A tryptophan, the only one in its chain, lies on a helix of the target, a phycobilisome protein from Paenibacillus. Together with two tyrosines it forms the aromatic part of a site that also takes in a leucine at the end of a helix, a short charged loop and the N-terminal tail.

Target sequence: MSGQPDIRMYDAIIREVTDGIYEAYPELLDKYGESGKRKCIEDNEHHCRYLETSLALKDDKVFTDYALWLNNLLQQRGMSADHVIDNFERIAAAAQGRMPEEKQIRVAELLQSAIRSLRGDDQQSP

Starting binder, a 124-residue nanobody: QVQLQESGGGLVQAGGSLKLSCTASGLTSRPKVAGWFRQIARKKREFVASISSDGSRINYLDSVKGRFIISRDDAKNTLYLQMNSLKPEDTAVYYCAALIPSPSPSSPTLDLYWGQGTQVTVSS

The two are predicted to dock like this:
Amino acid sequence: MSGQPDIRMYDAIIREVTDGIYEAYPELLDKYGESGKRKCIEDNEHHCRYLETSLALKDDKVFTDYALWLNNLLQQRGMSADHVIDNFERIAAAAQGRMPEEKQIRVAELLQSAIRSLRGDDQQSP
Amino acid sequence: QVQLQESGGGLVQAGGSLKLSCTASGLTSRPKVAGWFRQIARKKREFVASISSDGSRINYLDSVKGRFIISRDDAKNTLYLQMNSLKPEDTAVYYCAALIPSPSPSSPTLDLYWGQGTQVTVSS
């Protein structure tokens, strides 16, 4: 079994996150159609792959580096960190009740660490 | 084609030592993180140890901390696991894993590669 980690356990989470984004921003469907929604699903699959990989290897920097890379990429395309932060907050919320409590806590902590990095808190001196 | 090959498994007395090796071939880029997992009979594969590409981040399963030492030799593309003070509960198939990022400016992927496994058996 080589390649990307299996994230099928996240299918319900990804669906809830995508639905929530489109409920909050219904103009996205009008503007970008079904292909935009499919891309939102794909983006969340990437988030979940990095999250699961970071957890499996017990190396938080795998995910937090991904979050900073993603933010830099999106800013070069004119998008703010607020969209990534909202997305990660939705993942943390959707994970509640959908995984063992210990794992849900680790997922939430990792997502919060990434959100702090996106808000610039990681540039503060210790 | 990325391939990971473990070696160094075998039978050892409790209290003894083994050193596992994992040699990588076909690497497209330097692994971001590499590590060891093990599968104890009838249990899920569990994390044992990991090391980042520059060696600055090393993590261990609590039950092996202080007994196992992960290390790497970049010149040989080889990952090691020195296992000391072995206990019967360390009996498992040990798997090498490497996280190799695919470069993508718009949609990066992470590929987690696995070796075939090597049996470690610790007798009382």

Nothing here is measured: the structures are predictions, and every outcome is inferred from them. Residues are numbered sequentially along each chain, not by an antibody scheme, and belong to the binder unless marked as the target's.

In the starting model, Val33, Phe37, Phe47 and Leu99 surround target Leu57. Ser50 and Asn59 hydrogen-bond to the backbone of target Leu57 and Lys58, while Lys32 and Arg57 form salt bridges with target Asp65 and Asp59, respectively. CDR3 covers the aromatic residues and reaches the tail. Each mutant is made from, and compared with, the parent sequence, meaning the best design so far.

## Mutant 1: Arg57Trp/Leu99Met/Ser107Gly/Leu112Val

With Arg57Trp/Leu99Met/Ser107Gly/Leu112Val, the modelled interface deteriorates sharply, and the nanobody can no longer be placed reliably. In the parent, Arg57 of CDR2 pairs with target Asp59, and Leu99 of CDR3 fits against target Thr53, Leu57 and Val62. Ser107 only grazes the target, and Leu112 bonds through its backbone to target Gly3. Tryptophan cannot keep the salt bridge, and methionine may loosen the packing, but the four effects cannot be separated.

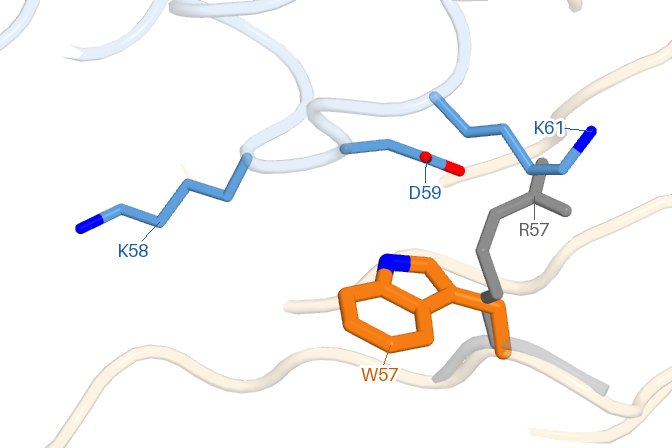
Arg57Trp, laid onto the parent's pose near target Lys58, Asp59 and Lys61, with the old side chain gray, the new one orange and target residues blue. In every panel, a dashed line is a polar contact in that particular model; only those that persist from model to model count as bonds in the text.

## Mutant 2: Leu110Trp

Leu110Trp is predicted to be beneficial. The CDR3 leucine lies against target Tyr50 and Thr53. Tryptophan gives up the threonine, keeps the tyrosine and adds a backbone hydrogen bond to it, while Leu112 settles onto target Leu57. The gain may owe as much to this adjustment of the loop as to the larger ring. The mutant becomes the parent sequence.

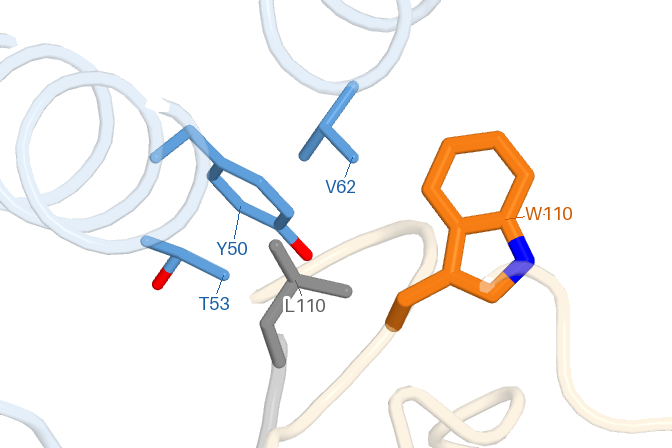
Leu110Trp beside target Tyr50, Thr53 and Val62.

## Mutant 3: Lys32Ser/Ser106Asp

Lys32Ser/Ser106Asp gives a predicted loss. Lys32 in CDR1 forms the salt bridge with target Asp65, and Ser106 in CDR3 has a backbone hydrogen bond to target His46. Neither replacement keeps a steady contact. Serine is short and uncharged, so the missing ion pair is a plausible cause, although the lost hydrogen bond may also count.

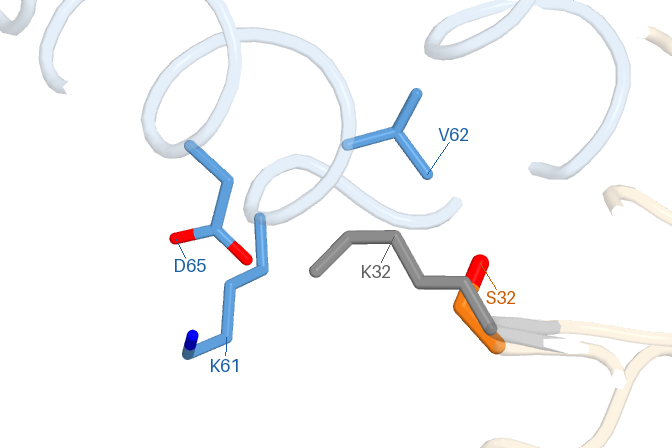
Lys32Ser with target Lys61, Val62 and Asp65.

## Mutant 4: Thr109Ser

Thr109Ser is predicted to be neutral and is not retained. The CDR3 threonine rests on target Trp69, whereas serine, lacking its methyl group, only brushes target Tyr50. This particular contact with the tryptophan appears to be worth little.

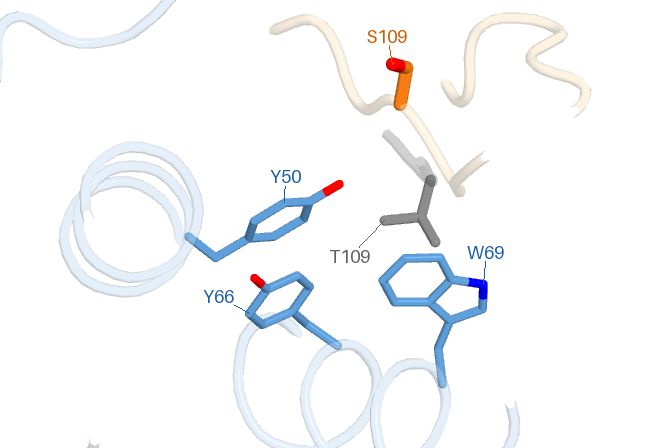
Thr109Ser near target Tyr50, Tyr66 and Trp69.

## Mutant 5: Asn59Asp

The modelled interface deteriorates with Asn59Asp. Both side chains lie against target Lys58, but only asparagine hydrogen-bonds to its backbone. The two are nearly identical in shape, yet an amide can donate a hydrogen bond and a carboxylate cannot, which suggests that this CDR2 position needs a donor. The added charge makes no salt bridge with the lysine to compensate.

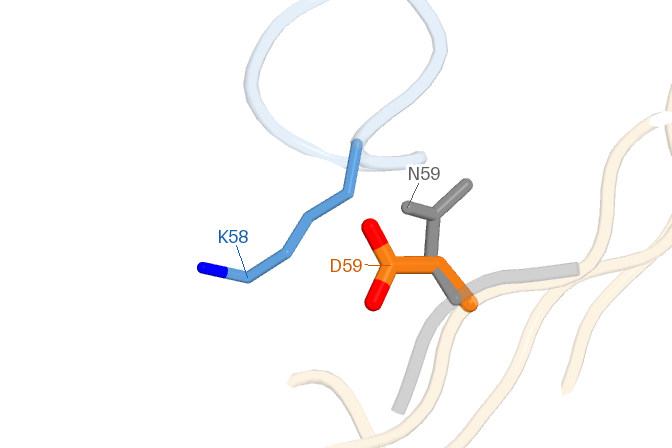
Asn59Asp next to target Lys58.

## Mutant 6: Thr109Asp

Thr109Asp brings neither a predicted gain nor a loss, and the parent sequence stands. Like serine, aspartate leaves target Trp69 and makes only glancing contact with target Tyr50. Tolerance of both a smaller and a charged residue suggests that position 109 is peripheral to the interface.

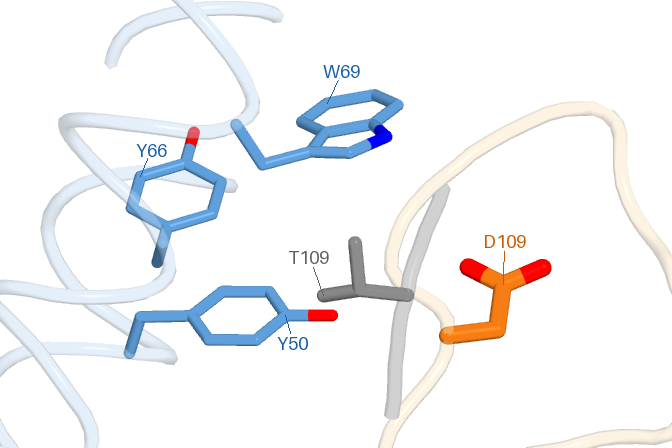
Thr109Asp near target Tyr50, Tyr66 and Trp69.

## Mutant 7: Leu112Ile/Tyr113Gly

Leu112Ile/Tyr113Gly is predicted to be strongly deleterious. Residue 112, near the end of CDR3, exchanges its contact with target Leu57 for packing on target Thr53 and a backbone hydrogen bond to target Gly3. Tyr113 has no steady partner in this parent, and glycine scarcely meets the tail. These contacts do not explain so large a loss. Replacing an aromatic residue with flexible glycine may unsettle the loop, but the isoleucine could also contribute.

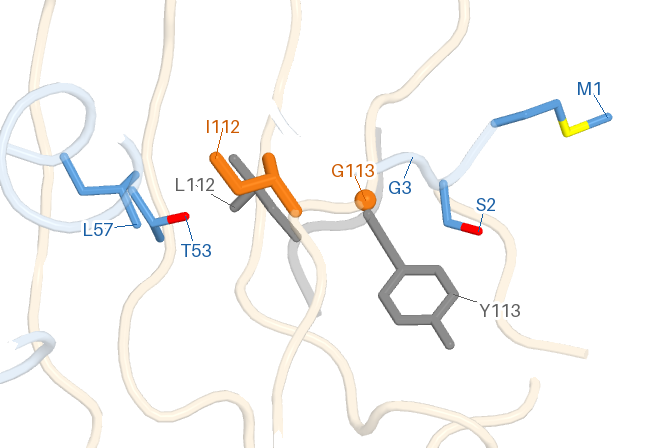
Leu112Ile/Tyr113Gly with target Met1, Ser2, Gly3, Thr53 and Leu57.

## Mutant 8: Ser107Asn

The predicted effect of Ser107Asn is negligible, and the mutation is not kept. Serine just reaches target His46, and asparagine has no lasting contact. Exchanging small polar residues at this CDR3 position seems to put little at stake.

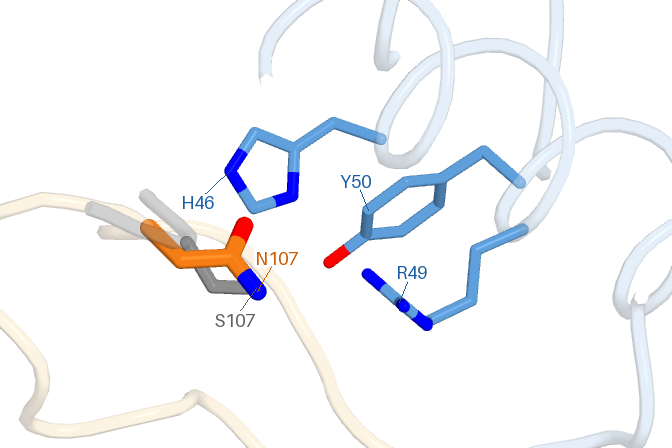
Ser107Asn with target His46, Arg49 and Tyr50.

## Mutant 9: Ser107Asp/Trp110Lys/Leu112Phe/Tyr113Asp

A large predicted loss follows Ser107Asp/Trp110Lys/Leu112Phe/Tyr113Asp. Lys110 forfeits the tryptophan's packing and hydrogen bond at target Tyr50, and both aspartates merely skim the surface. Phe112 spreads over target Pro5, Thr53 and Leu57, but elsewhere Lys32 loses its salt bridge with target Asp65. Three new charges and a bulkier ring in CDR3 may together shift the binder enough to disturb CDR1.

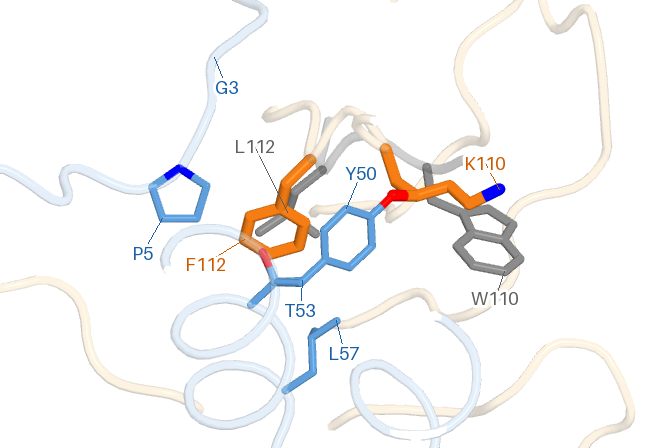
Leu112Phe and Trp110Lys among target Gly3, Pro5, Tyr50, Thr53 and Leu57.

## Mutant 10: Ser52Ala/Leu112Tyr

Ser52Ala/Leu112Tyr is predicted to be deleterious. Residue 52 in CDR2 is only marginally in contact with target Asp59, before and after. Tyr112 keeps target Leu57 and adds target Pro5, and Thr109 gains a backbone hydrogen bond to target Tyr50, while Lys32 stops packing against target Asp65. Both mutants with an aromatic residue at 112 thus disturb Lys32, although neither isolates the ring as the cause.

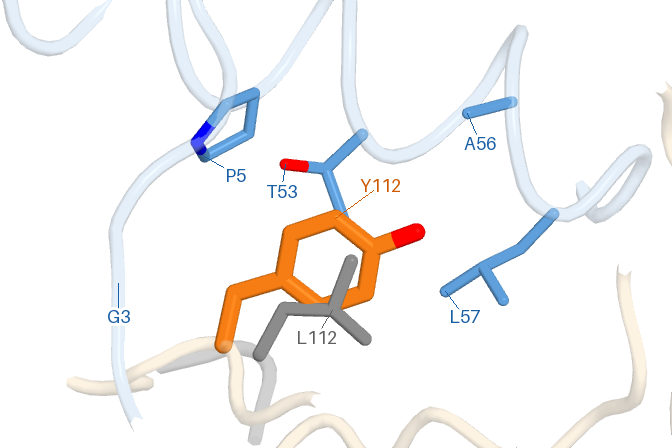
Leu112Tyr with target Gly3, Pro5, Thr53, Ala56 and Leu57.

## Mutant 11: Arg57Gly/Ser106Ala/Asp111Asn/Tyr113Trp

Under Arg57Gly/Ser106Ala/Asp111Asn/Tyr113Trp, the modelled interface deteriorates severely, leaving no trustworthy arrangement of the two chains. In the parent, Arg57 pairs with target Asp59, the Ser106 backbone bonds to target His46, and Asp111 bonds to target Gln4; Tyr113 has no steady contact. As in mutant 1, removal of Arg57 coincides with an uncertain pose. That casts suspicion on the lost salt bridge without proving it responsible.

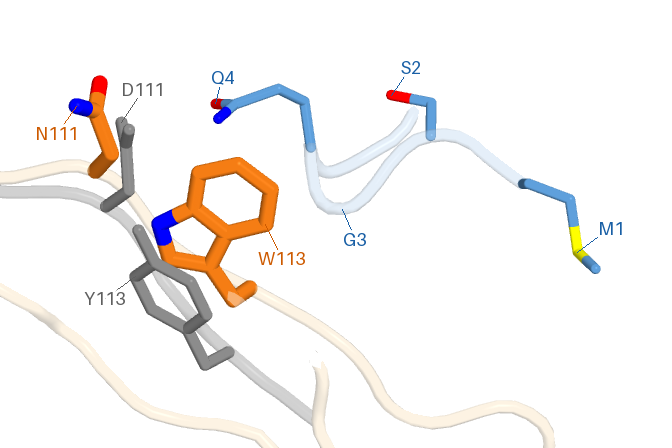
Asp111Asn and Tyr113Trp beside target Met1, Ser2, Gly3 and Gln4.

## Mutant 12: Ser50Tyr/Thr109Ser

Ser50Tyr/Thr109Ser produces a large predicted loss, with no dependable binding geometry. Thr109Ser is neutral alone, so the likely cause is at Ser50 in CDR2, whose hydroxyl bonds to the backbone of target Leu57. Tyrosine also has a hydroxyl, but carries it on a ring that probably cannot fit so close to the target's main chain.

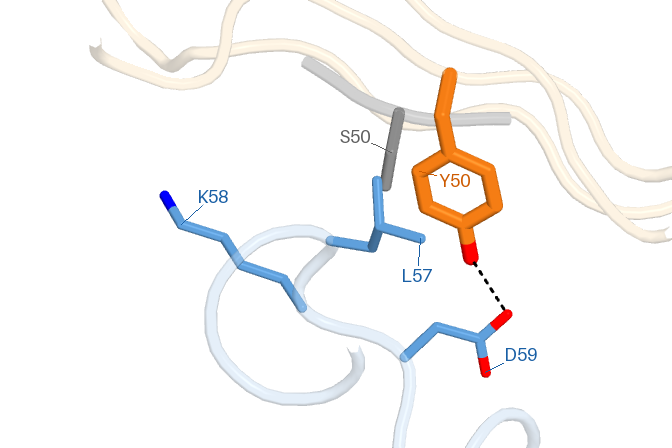
Ser50Tyr with target Leu57, Lys58 and Asp59.

## Mutant 13: Ser50Asp

Ser50Asp is predicted to be highly deleterious, and the model again fails to settle on a pose. Aspartate is much smaller than tyrosine, but it cannot replace serine as a hydrogen-bond donor to the backbone of target Leu57, and it would bring negative charge near target Asp59. The position appears to need a side chain that is both small and neutral.

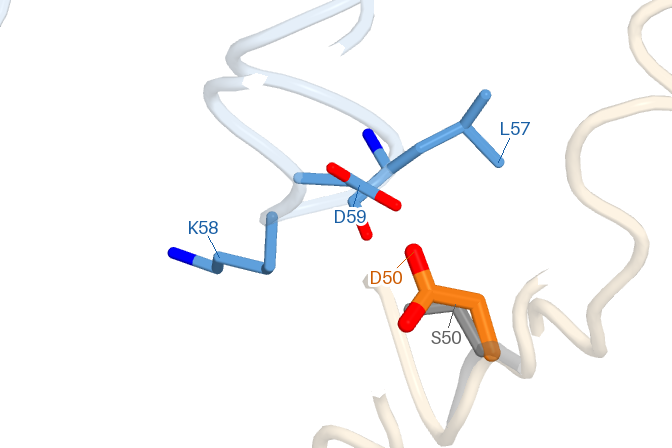
Ser50Asp, laid onto the parent's pose, with target Leu57, Lys58 and Asp59.

## Mutant 14: Ser107Tyr/Thr109Val/Asp111Glu/Leu112Pro

Ser107Tyr/Thr109Val/Asp111Glu/Leu112Pro results in a predicted loss. Tyr107 reaches target His46, Tyr66 and Trp69 and hydrogen-bonds to the tyrosine, while residue 109 moves from target Trp69 to Tyr50. Glu111 loses the hydrogen bond to target Gln4, and Pro112 leaves target Leu57 for the tail. With so much new packing, the contacts do not readily account for the result. Proline restricts the backbone, so loop strain is one possibility.

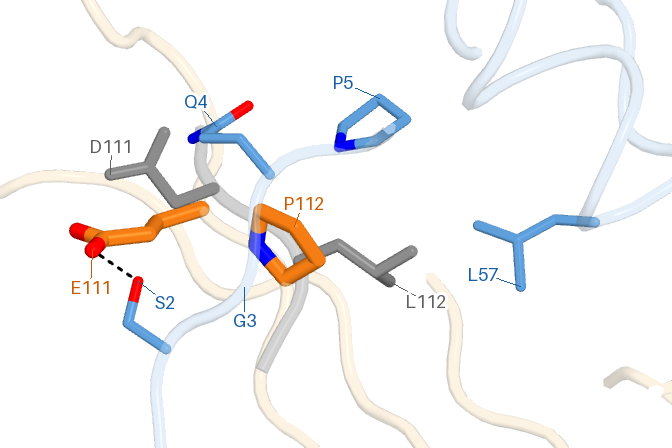
Leu112Pro and Asp111Glu near target Ser2, Gly3, Gln4, Pro5 and Leu57.

## Mutant 15: Pro103Leu/Trp110Leu

With Pro103Leu/Trp110Leu, the modelled interface improves. Pro103 in CDR3 has no steady contact, but leucine there packs against target Tyr50 and Trp69 and makes a backbone hydrogen bond to the latter. The restored Leu110 lacks the hydrogen bond seen with tryptophan but lies along target Arg49, Tyr50 and Thr53. Pro101 gains target Tyr50, Pro105 gains target Leu73 and Lys32 regains target Val62, while Leu112 releases target Leu57.

Because position 110 reverts, this mutant differs from the starting binder only by Pro103Leu, which therefore accounts for its predicted advantage over the start. Leucine probably helps by offering a nonpolar surface to the aromatic rings and by freeing the backbone from proline's constraint. This becomes the parent sequence.

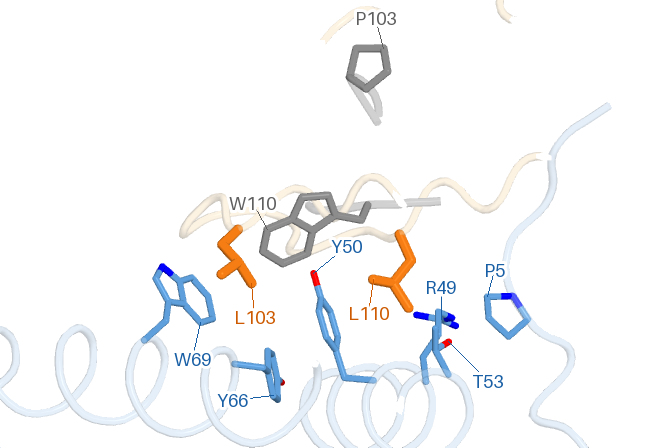
Trp110Leu and Pro103Leu, with the old binder laid onto the new pose, among target Pro5, Arg49, Tyr50, Thr53, Tyr66 and Trp69.

## Mutant 16: Ser53Lys/Pro101Asn/Ser106Asp/Asp111Asn

Ser53Lys/Pro101Asn/Ser106Asp/Asp111Asn yields a predicted gain, and all four mutations are kept. Asn101 preserves proline's packing on target Tyr50 and adds a hydrogen bond to it. Residues 53 and 106 have no steady contact in either form, and residue 111 goes from none to a light touch on the tail. Pro108 gains target Tyr50 but loses a backbone hydrogen bond to target His46. Pro105 leaves target Leu73, and Lys32 no longer packs on target Asp65, although their salt bridge persists. The new bond from Asn101 is the most evident explanation, but no mutant tests it alone.

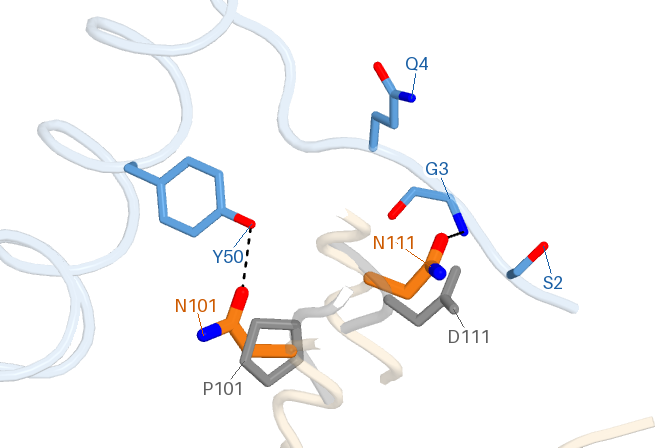
Pro101Asn and Asp111Asn with target Ser2, Gly3, Gln4 and Tyr50.

## What the target asks of a binder

Mutant 16 is the best design overall, with a large predicted gain over the starting nanobody, from which it differs by Ser53Lys/Pro101Asn/Pro103Leu/Ser106Asp/Asp111Asn.

Final sequence: QVQLQESGGGLVQAGGSLKLSCTASGLTSRPKVAGWFRQIARKKREFVASISKDGSRINYLDSVKGRFIISRDDAKNTLYLQMNSLKPEDTAVYYCAALINSLSPDSPTLNLYWGQGTQVTVSS

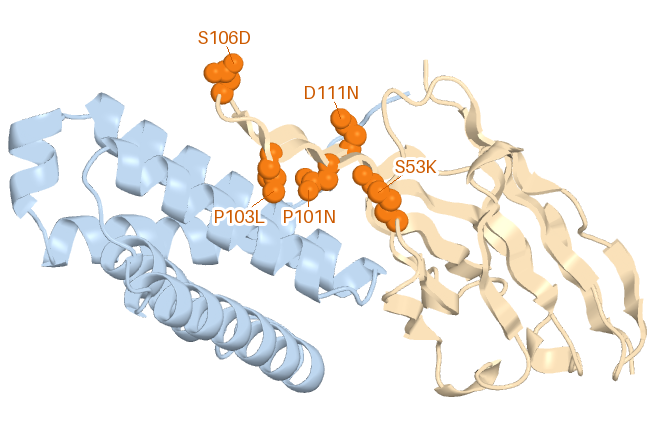
The final complex, with the target pale blue, the binder pale orange and side chains that differ from the start shown as orange spheres.

Around target Leu57 and the charged loop, the predictions favor keeping the original arrangement. Nonpolar Val33, Phe37, Phe47 and Leu99 enclose the leucine, and the small neutral donors Ser50 and Asn59 bond to the target's backbone. Long, positively charged Lys32 and Arg57 meet target Asp65 and Asp59, although the evidence for these two comes from combined mutations.

At target Tyr50, Tyr66 and Trp69, the predictions favor aliphatic packing from CDR3, supplied by Leu103, Pro108 and Leu110, with Asn101 as a polar partner for target Tyr50. Leucine at 103 has the clearest support. Tryptophan also suits position 110 when proline occupies 103, and in that background positions 107 and 109 tolerate small polar substitutions.

The models argue against aspartate at 50 or 59, bulk at 50, and removal of either salt bridge. Less certainly, they disfavor lysine at 110 and replacement of Leu112 or Tyr113. Added contacts alone do not ensure a predicted gain: the favored design extends over the target's aromatic residues while keeping its hydrogen bonds and ion pairs around the charged loop.